# A nanobody against a UPF0033 domain-containing protein

We begin with a nanobody of 119 residues, modelled with all three of its CDR loops against a UPF0033 domain-containing protein.

Our target sequence, possibly one domain of that protein: MAEQKVDVKGETCPVPLVEARKALRKAAPGDIVEIEGTHPASKKEIPMAVEALGLELVDIQEKNGVWTIKIRK

Our starting nanobody: QVKLEESGGGLVQAGRSLRLSCAASEHTDNLKAMGWFRQAPGKERESVAVIRSPLDRTSYADSVKGRFTISRDNAKKTLYLQMNSLKPEDTAVYYCAARRYGSREFSSWGQGTQVTVSS

This is the structural model for those sequences.
Amino acid sequence: MAEQKVDVKGETCPVPLVEARKALRKAAPGDIVEIEGTHPASKKEIPMAVEALGLELVDIQEKNGVWTIKIRK
Amino acid sequence: QVKLEESGGGLVQAGRSLRLSCAASEHTDNLKAMGWFRQAPGKERESVAVIRSPLDRTSYADSVKGRFTISRDNAKKTLYLQMNSLKPEDTAVYYCAARRYGSREFSSWGQGTQVTVSS
């Protein structure tokens, strides 16, 4: 199991979603992709895209305006 | 751990409405599910309504379908239960509960708010 971290703090749509999809394409089954960002719309969009792909959302957190989303490929 | 605090309960006549609120200590879109549960005297606690992230898919107990609506406001960190056409059988303590991603069960619970429906 490998983990990839994607930093999209300060980016706005579509960049956070595009980078999340790119990391998920590179990831092997069972890998964790962790996305860190600040854009409120992307915090909503990324989980929707993950569910549409049939992948598992493992954790979502937010502190001081910075959210993290953990996804299992 | 998310902290939850309910409000909006009270004594109300049958046929009337109440709106319950649940203040959460974090944004509700961090949570896989939130829900309202209730427990009447001498009865087991039962699920009333559940809302599931990220698409806000809802489910309701048969006894409340068409009368109760669960909703949430992520920016305000608040879960709501709109209770219309109240009946005496709706009398109970209502609890707010939350389930985190990665968990199989609701593990965070409020202290409850009393709803009493008089005929």

Numbering runs sequentially along each chain, with no antibody scheme. In CDR1, N30 hydrogen-bonds to the target's K43 and rests against its I60 and Q61. CDR2 meets a target helix, where P54 touches P47, M48 and E51, and L55 touches M48. In CDR3, Y101 lies across the target's strand residues L57, D59 and I60.

Every structure and binding outcome here is computed, and none has been measured. Each mutant makes one edit to the best design so far and is compared with it.

## The CDR1 and CDR3 loops

With T28I in place, predicted binding is weaker than for the starting design. Neither threonine nor isoleucine holds a steady contact from this CDR1 position. The binder's H27 now touches target E62, and its Y101 touches target V58, but these additions don't explain the loss.

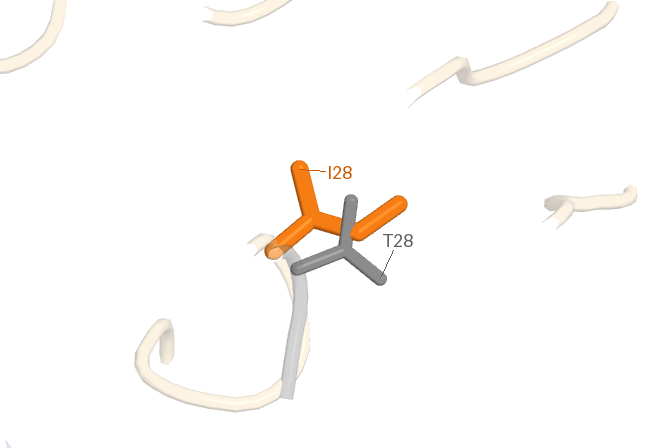
Close-up of T28I, with the old side chain gray and the new one orange; target residues, blue in these views, are too distant to appear here. These views use one predicted model apiece and draw its polar contacts as dashes; the text counts only contacts that most of the models share.

The Y101V mutant is predicted to bind far less tightly. Tyrosine spans the target's L57, D59 and I60, whereas with valine the complex cannot be modelled reliably. A short, branched side chain probably cannot cover the strand surface as the ring does.

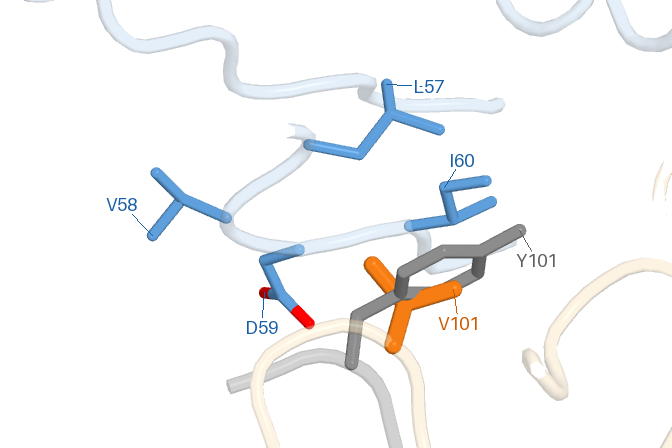
Y101V beside target residues L57, V58, D59 and I60.

## CDR2 and the target helix

For L55N, computed binding is likely on a par with the starting design. Leucine touches the target's M48, while the polar asparagine finds no lasting partner. That particular leucine contact seems to be worth little.

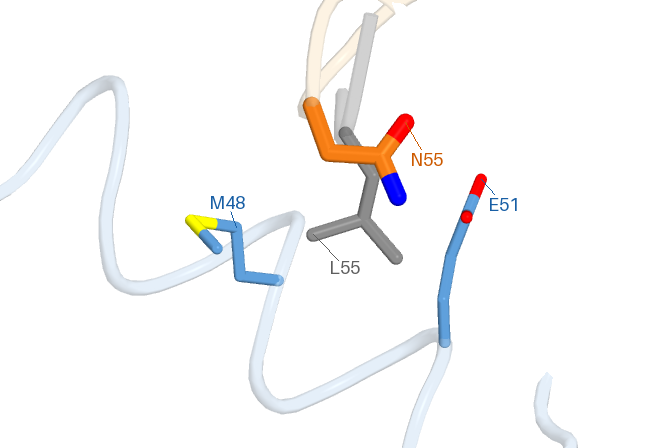
L55N with target residues M48 and E51.

P54L comes up as possibly neutral for predicted affinity. Leucine keeps proline's contacts with target P47 and E51 but gives up M48. Apparently another aliphatic side chain can serve here, even without proline's rigid ring.

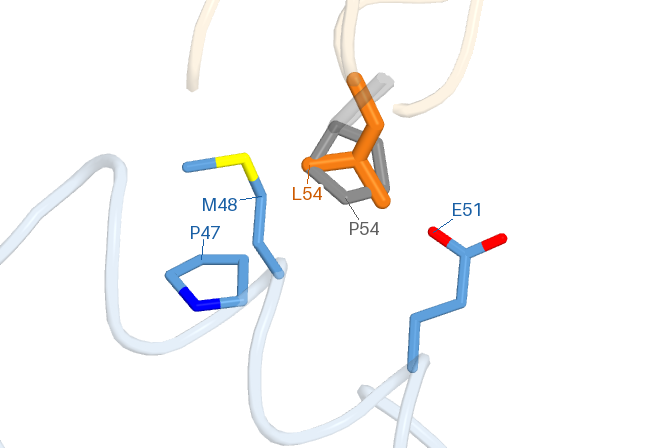
P54L alongside the target's P47, M48 and E51.

The binder with P54F is expected to hold the target less strongly. Of proline's three target partners, phenylalanine retains only E51, and the binder's neighboring L55 loses M48 as well. The aromatic ring may be too bulky to let this loop settle against the helix.

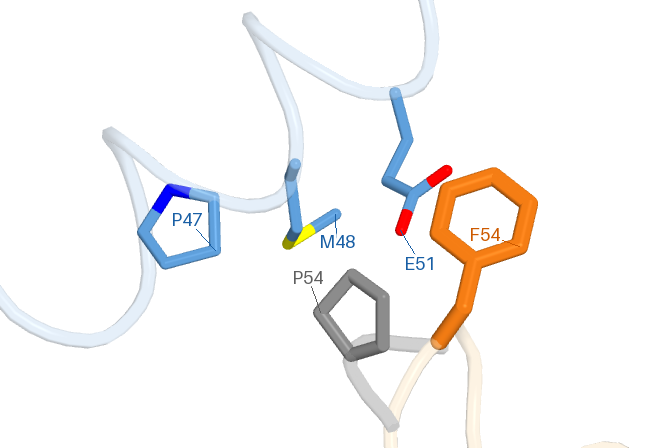
P54F shown with target residues P47, M48 and E51.

## The target's strands and the region around K43

With Y101W, modelled binding is weaker. Tryptophan touches the same target residues as tyrosine: L57, D59 and I60. Elsewhere, though, the binder's D29 comes close to target E62, bringing two negative charges together. The larger ring may shift the binder into a less comfortable position, so covering the strand is evidently only part of the job.

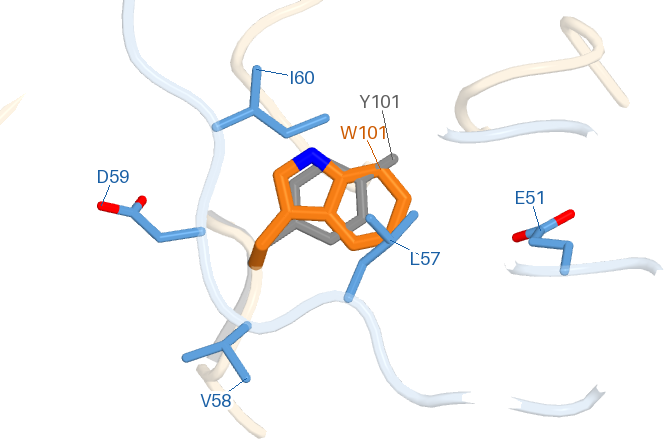
Y101W with the target's E51, L57, V58, D59 and I60.

The K32L mutant forms a looser complex in the prediction. Neither lysine nor leucine at this CDR1 position touches the target consistently, so contacts offer no explanation. Losing a positive charge near a target surface with several acidic residues is one possible cause.

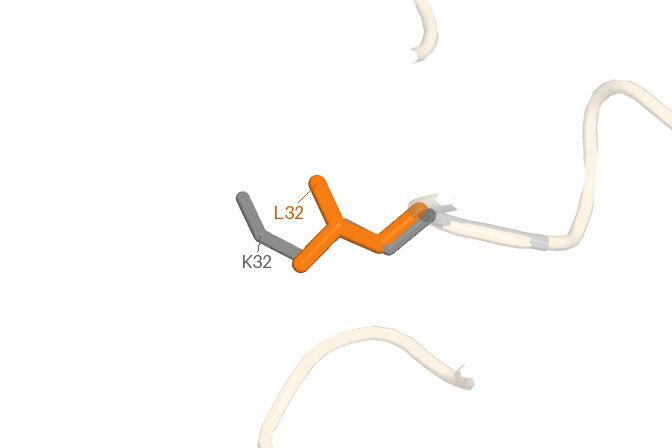
Close-up of K32L, with no target residue near enough to draw.

For D29Y, predicted binding is likely to be much worse. The binder's aspartate only grazes target K43 and I60, yet tyrosine leaves no dependable model of the complex. So far, we could suspect either the added bulk or the loss of the small polar group.

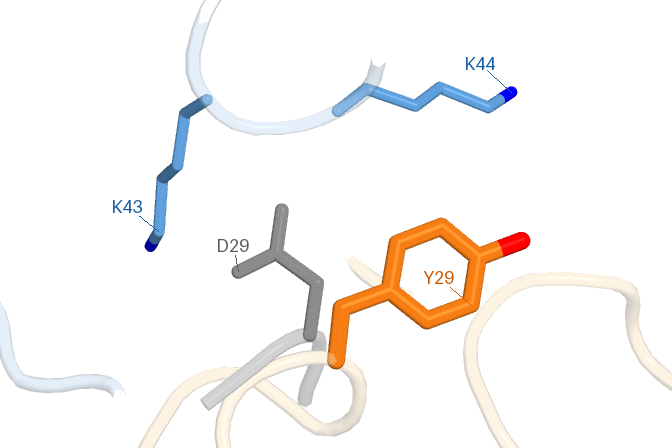
D29Y next to target residues K43 and K44.

D29A signals a possible large loss of predicted affinity. Aspartate's faint contacts with target K43 and I60 again give way to an uncertain placement. Since alanine is small, bulk cannot explain both results. Aspartate probably supplies something itself, perhaps support for the shape of CDR1.

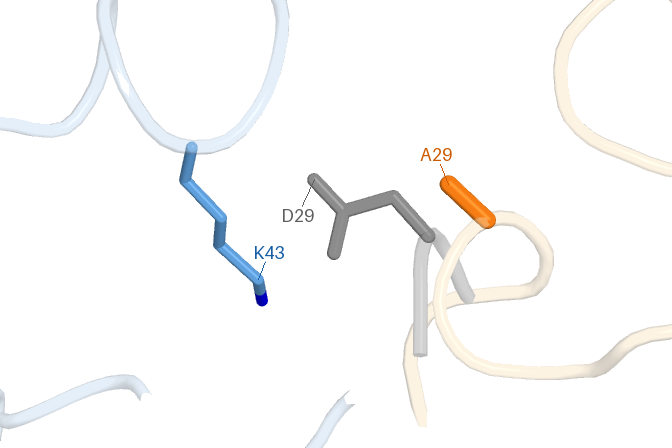
D29A and the target's K43.

The binder with N30D is expected to bind far more weakly. Asparagine hydrogen-bonds to target K43 and lies against I60 and Q61, but the aspartate version has no convincing docked arrangement. The two side chains are nearly the same size, which points to chemistry. Aspartate loses the amide's hydrogen-bond donor and adds a negative charge beside the binder's D29 and near target E62.

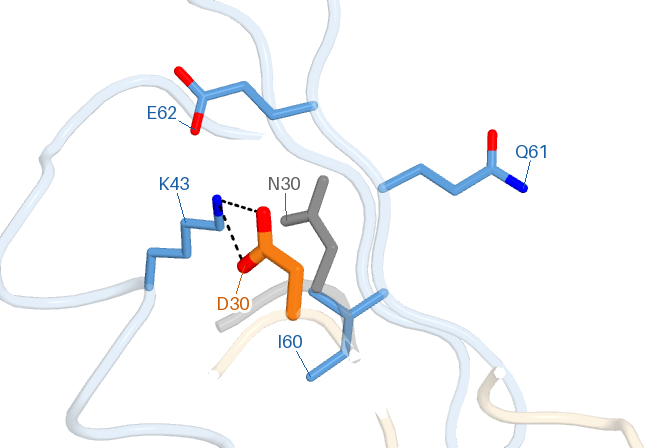
N30D among target residues K43, I60, Q61 and E62.

With D29N, predicted binding stays about the same. Where aspartate merely brushes the target, asparagine rests against K43 and hydrogen-bonds to it. Taken with tyrosine and alanine, this suggests that position 29 needs a small polar side chain, with the charge optional. None of the edits so far is carried forward.

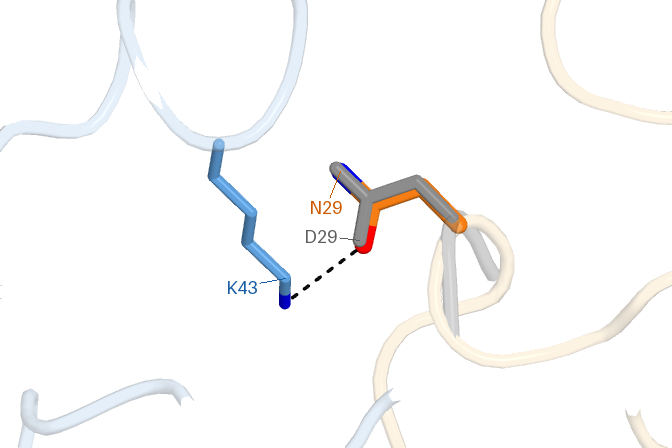
D29N beside target residue K43.

## The loops across the helix and strands

The S53G mutant is predicted to bind more tightly than the starting design. Neither serine nor glycine at this CDR2 position makes a steady target contact, so the contacts leave the gain unexplained. Removing the serine side chain may change how the loop sits. We keep S53G, and this becomes the best design so far.

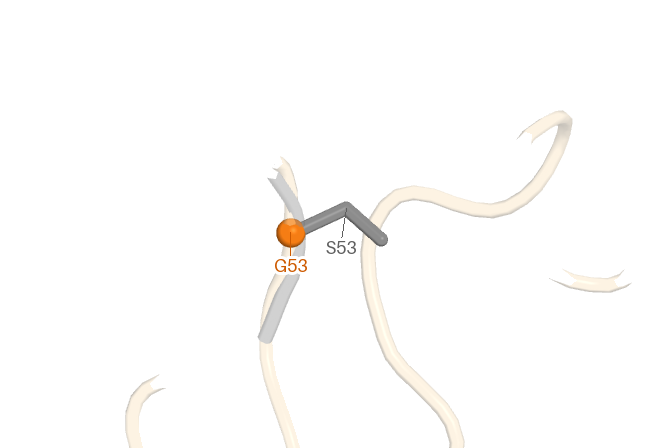
Close-up of S53G, where no target residue lies within drawing range.

For G102M, computed binding is likely worse than for the S53G design. The glycine in CDR3 makes a backbone-to-backbone hydrogen bond with target V58. Methionine preserves that bond and adds contact with target D59. A greasy side chain is a poor partner for an acidic one, and replacing glycine may also strain the loop.

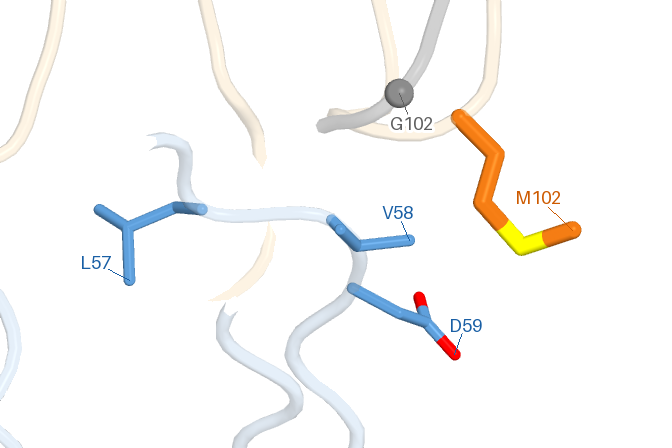
G102M with target residues L57, V58 and D59.

L55F registers as a possible gain in predicted affinity over the S53G design. Leucine touches only target M48, while phenylalanine reaches both M48 and E51. Aromatic rings pair well with methionine, and the broader surface may add useful packing where leucine could be replaced by asparagine at little cost. We carry L55F forward alongside S53G.

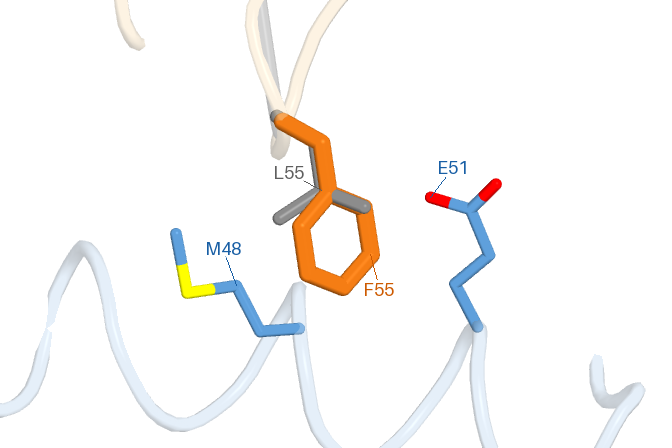
L55F against the target's M48 and E51.

The binder with G53Q is expected to bind about as strongly as the best design so far. In this background, glycine just skims target E51, while glutamine skims target K44. The binder's K32 also gains a salt bridge to E51, without a net benefit. Since glutamine does about as well, the earlier gain is hard to credit to glycine's smallness or flexibility alone. Glycine stays.

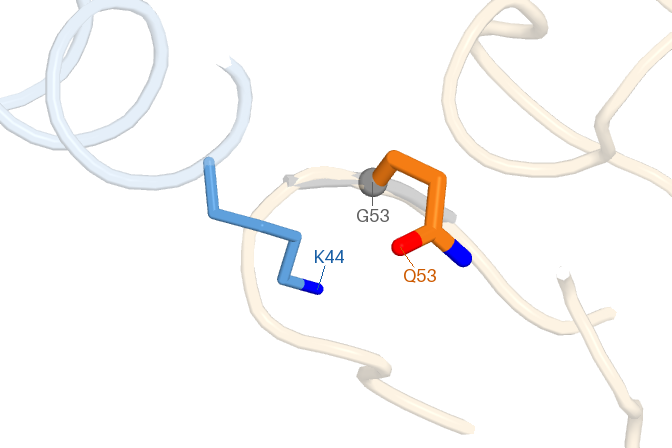
G53Q near target residue K44.

With N30L in place, predicted binding is far weaker than for the best design so far. Leucine keeps target I60 and touches E62 in place of Q61, but loses the hydrogen bond to K43. A new salt bridge from the binder's D29 to K43 does not make up the difference. Together with N30D, this suggests that the position needs a side chain both polar and neutral.

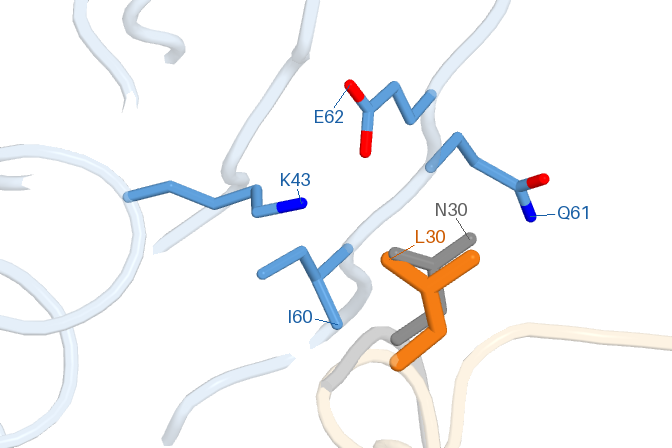
N30L with the target's K43, I60, Q61 and E62.

## The whole interface

The best design overall carries S53G and L55F, and it is predicted to bind far better than the starting nanobody.

Its sequence: QVKLEESGGGLVQAGRSLRLSCAASEHTDNLKAMGWFRQAPGKERESVAVIRGPFDRTSYADSVKGRFTISRDNAKKTLYLQMNSLKPEDTAVYYCAARRYGSREFSSWGQGTQVTVSS

The interface is confidently modelled. Alongside the contacts of the binder's N30, F55, Y101 and G102, we see P54 against the helix with a backbone hydrogen bond to target K44. The binder's R57 also forms a salt bridge with target E51, though neither of these two bonds is tested on its own.

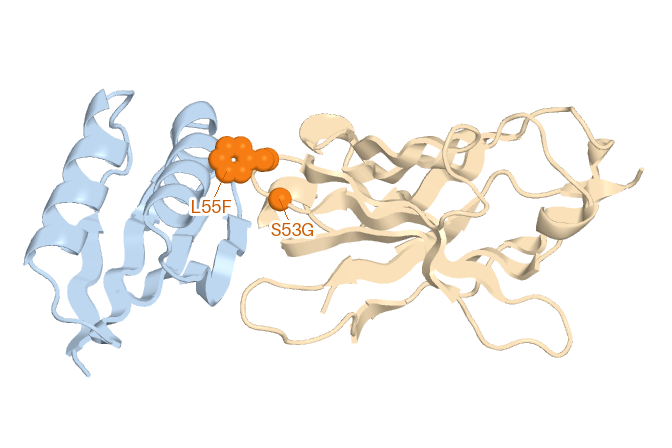
The final complex, with the target pale blue, the binder pale orange and the side chains that differ from the start as orange spheres.

So what does this target want from a binder? Around its K43, I60 and Q61, the predictions favor asparagine at binder position 30 and a small polar residue, aspartate or asparagine, at 29. Along its strand from L57 to I60, they favor tyrosine at 101 and glycine at 102, whose backbone bonds to target V58. On its helix, they favor proline or leucine at 54 and phenylalanine at 55, over M48 and E51, with glycine or glutamine at 53.

The predictions argue most strongly against aspartate or leucine at 30, alanine or tyrosine at 29, and valine at 101. They also discourage extra bulk at 101 and 102, an aromatic ring at 54, and hydrophobic replacements for the binder's T28 and K32.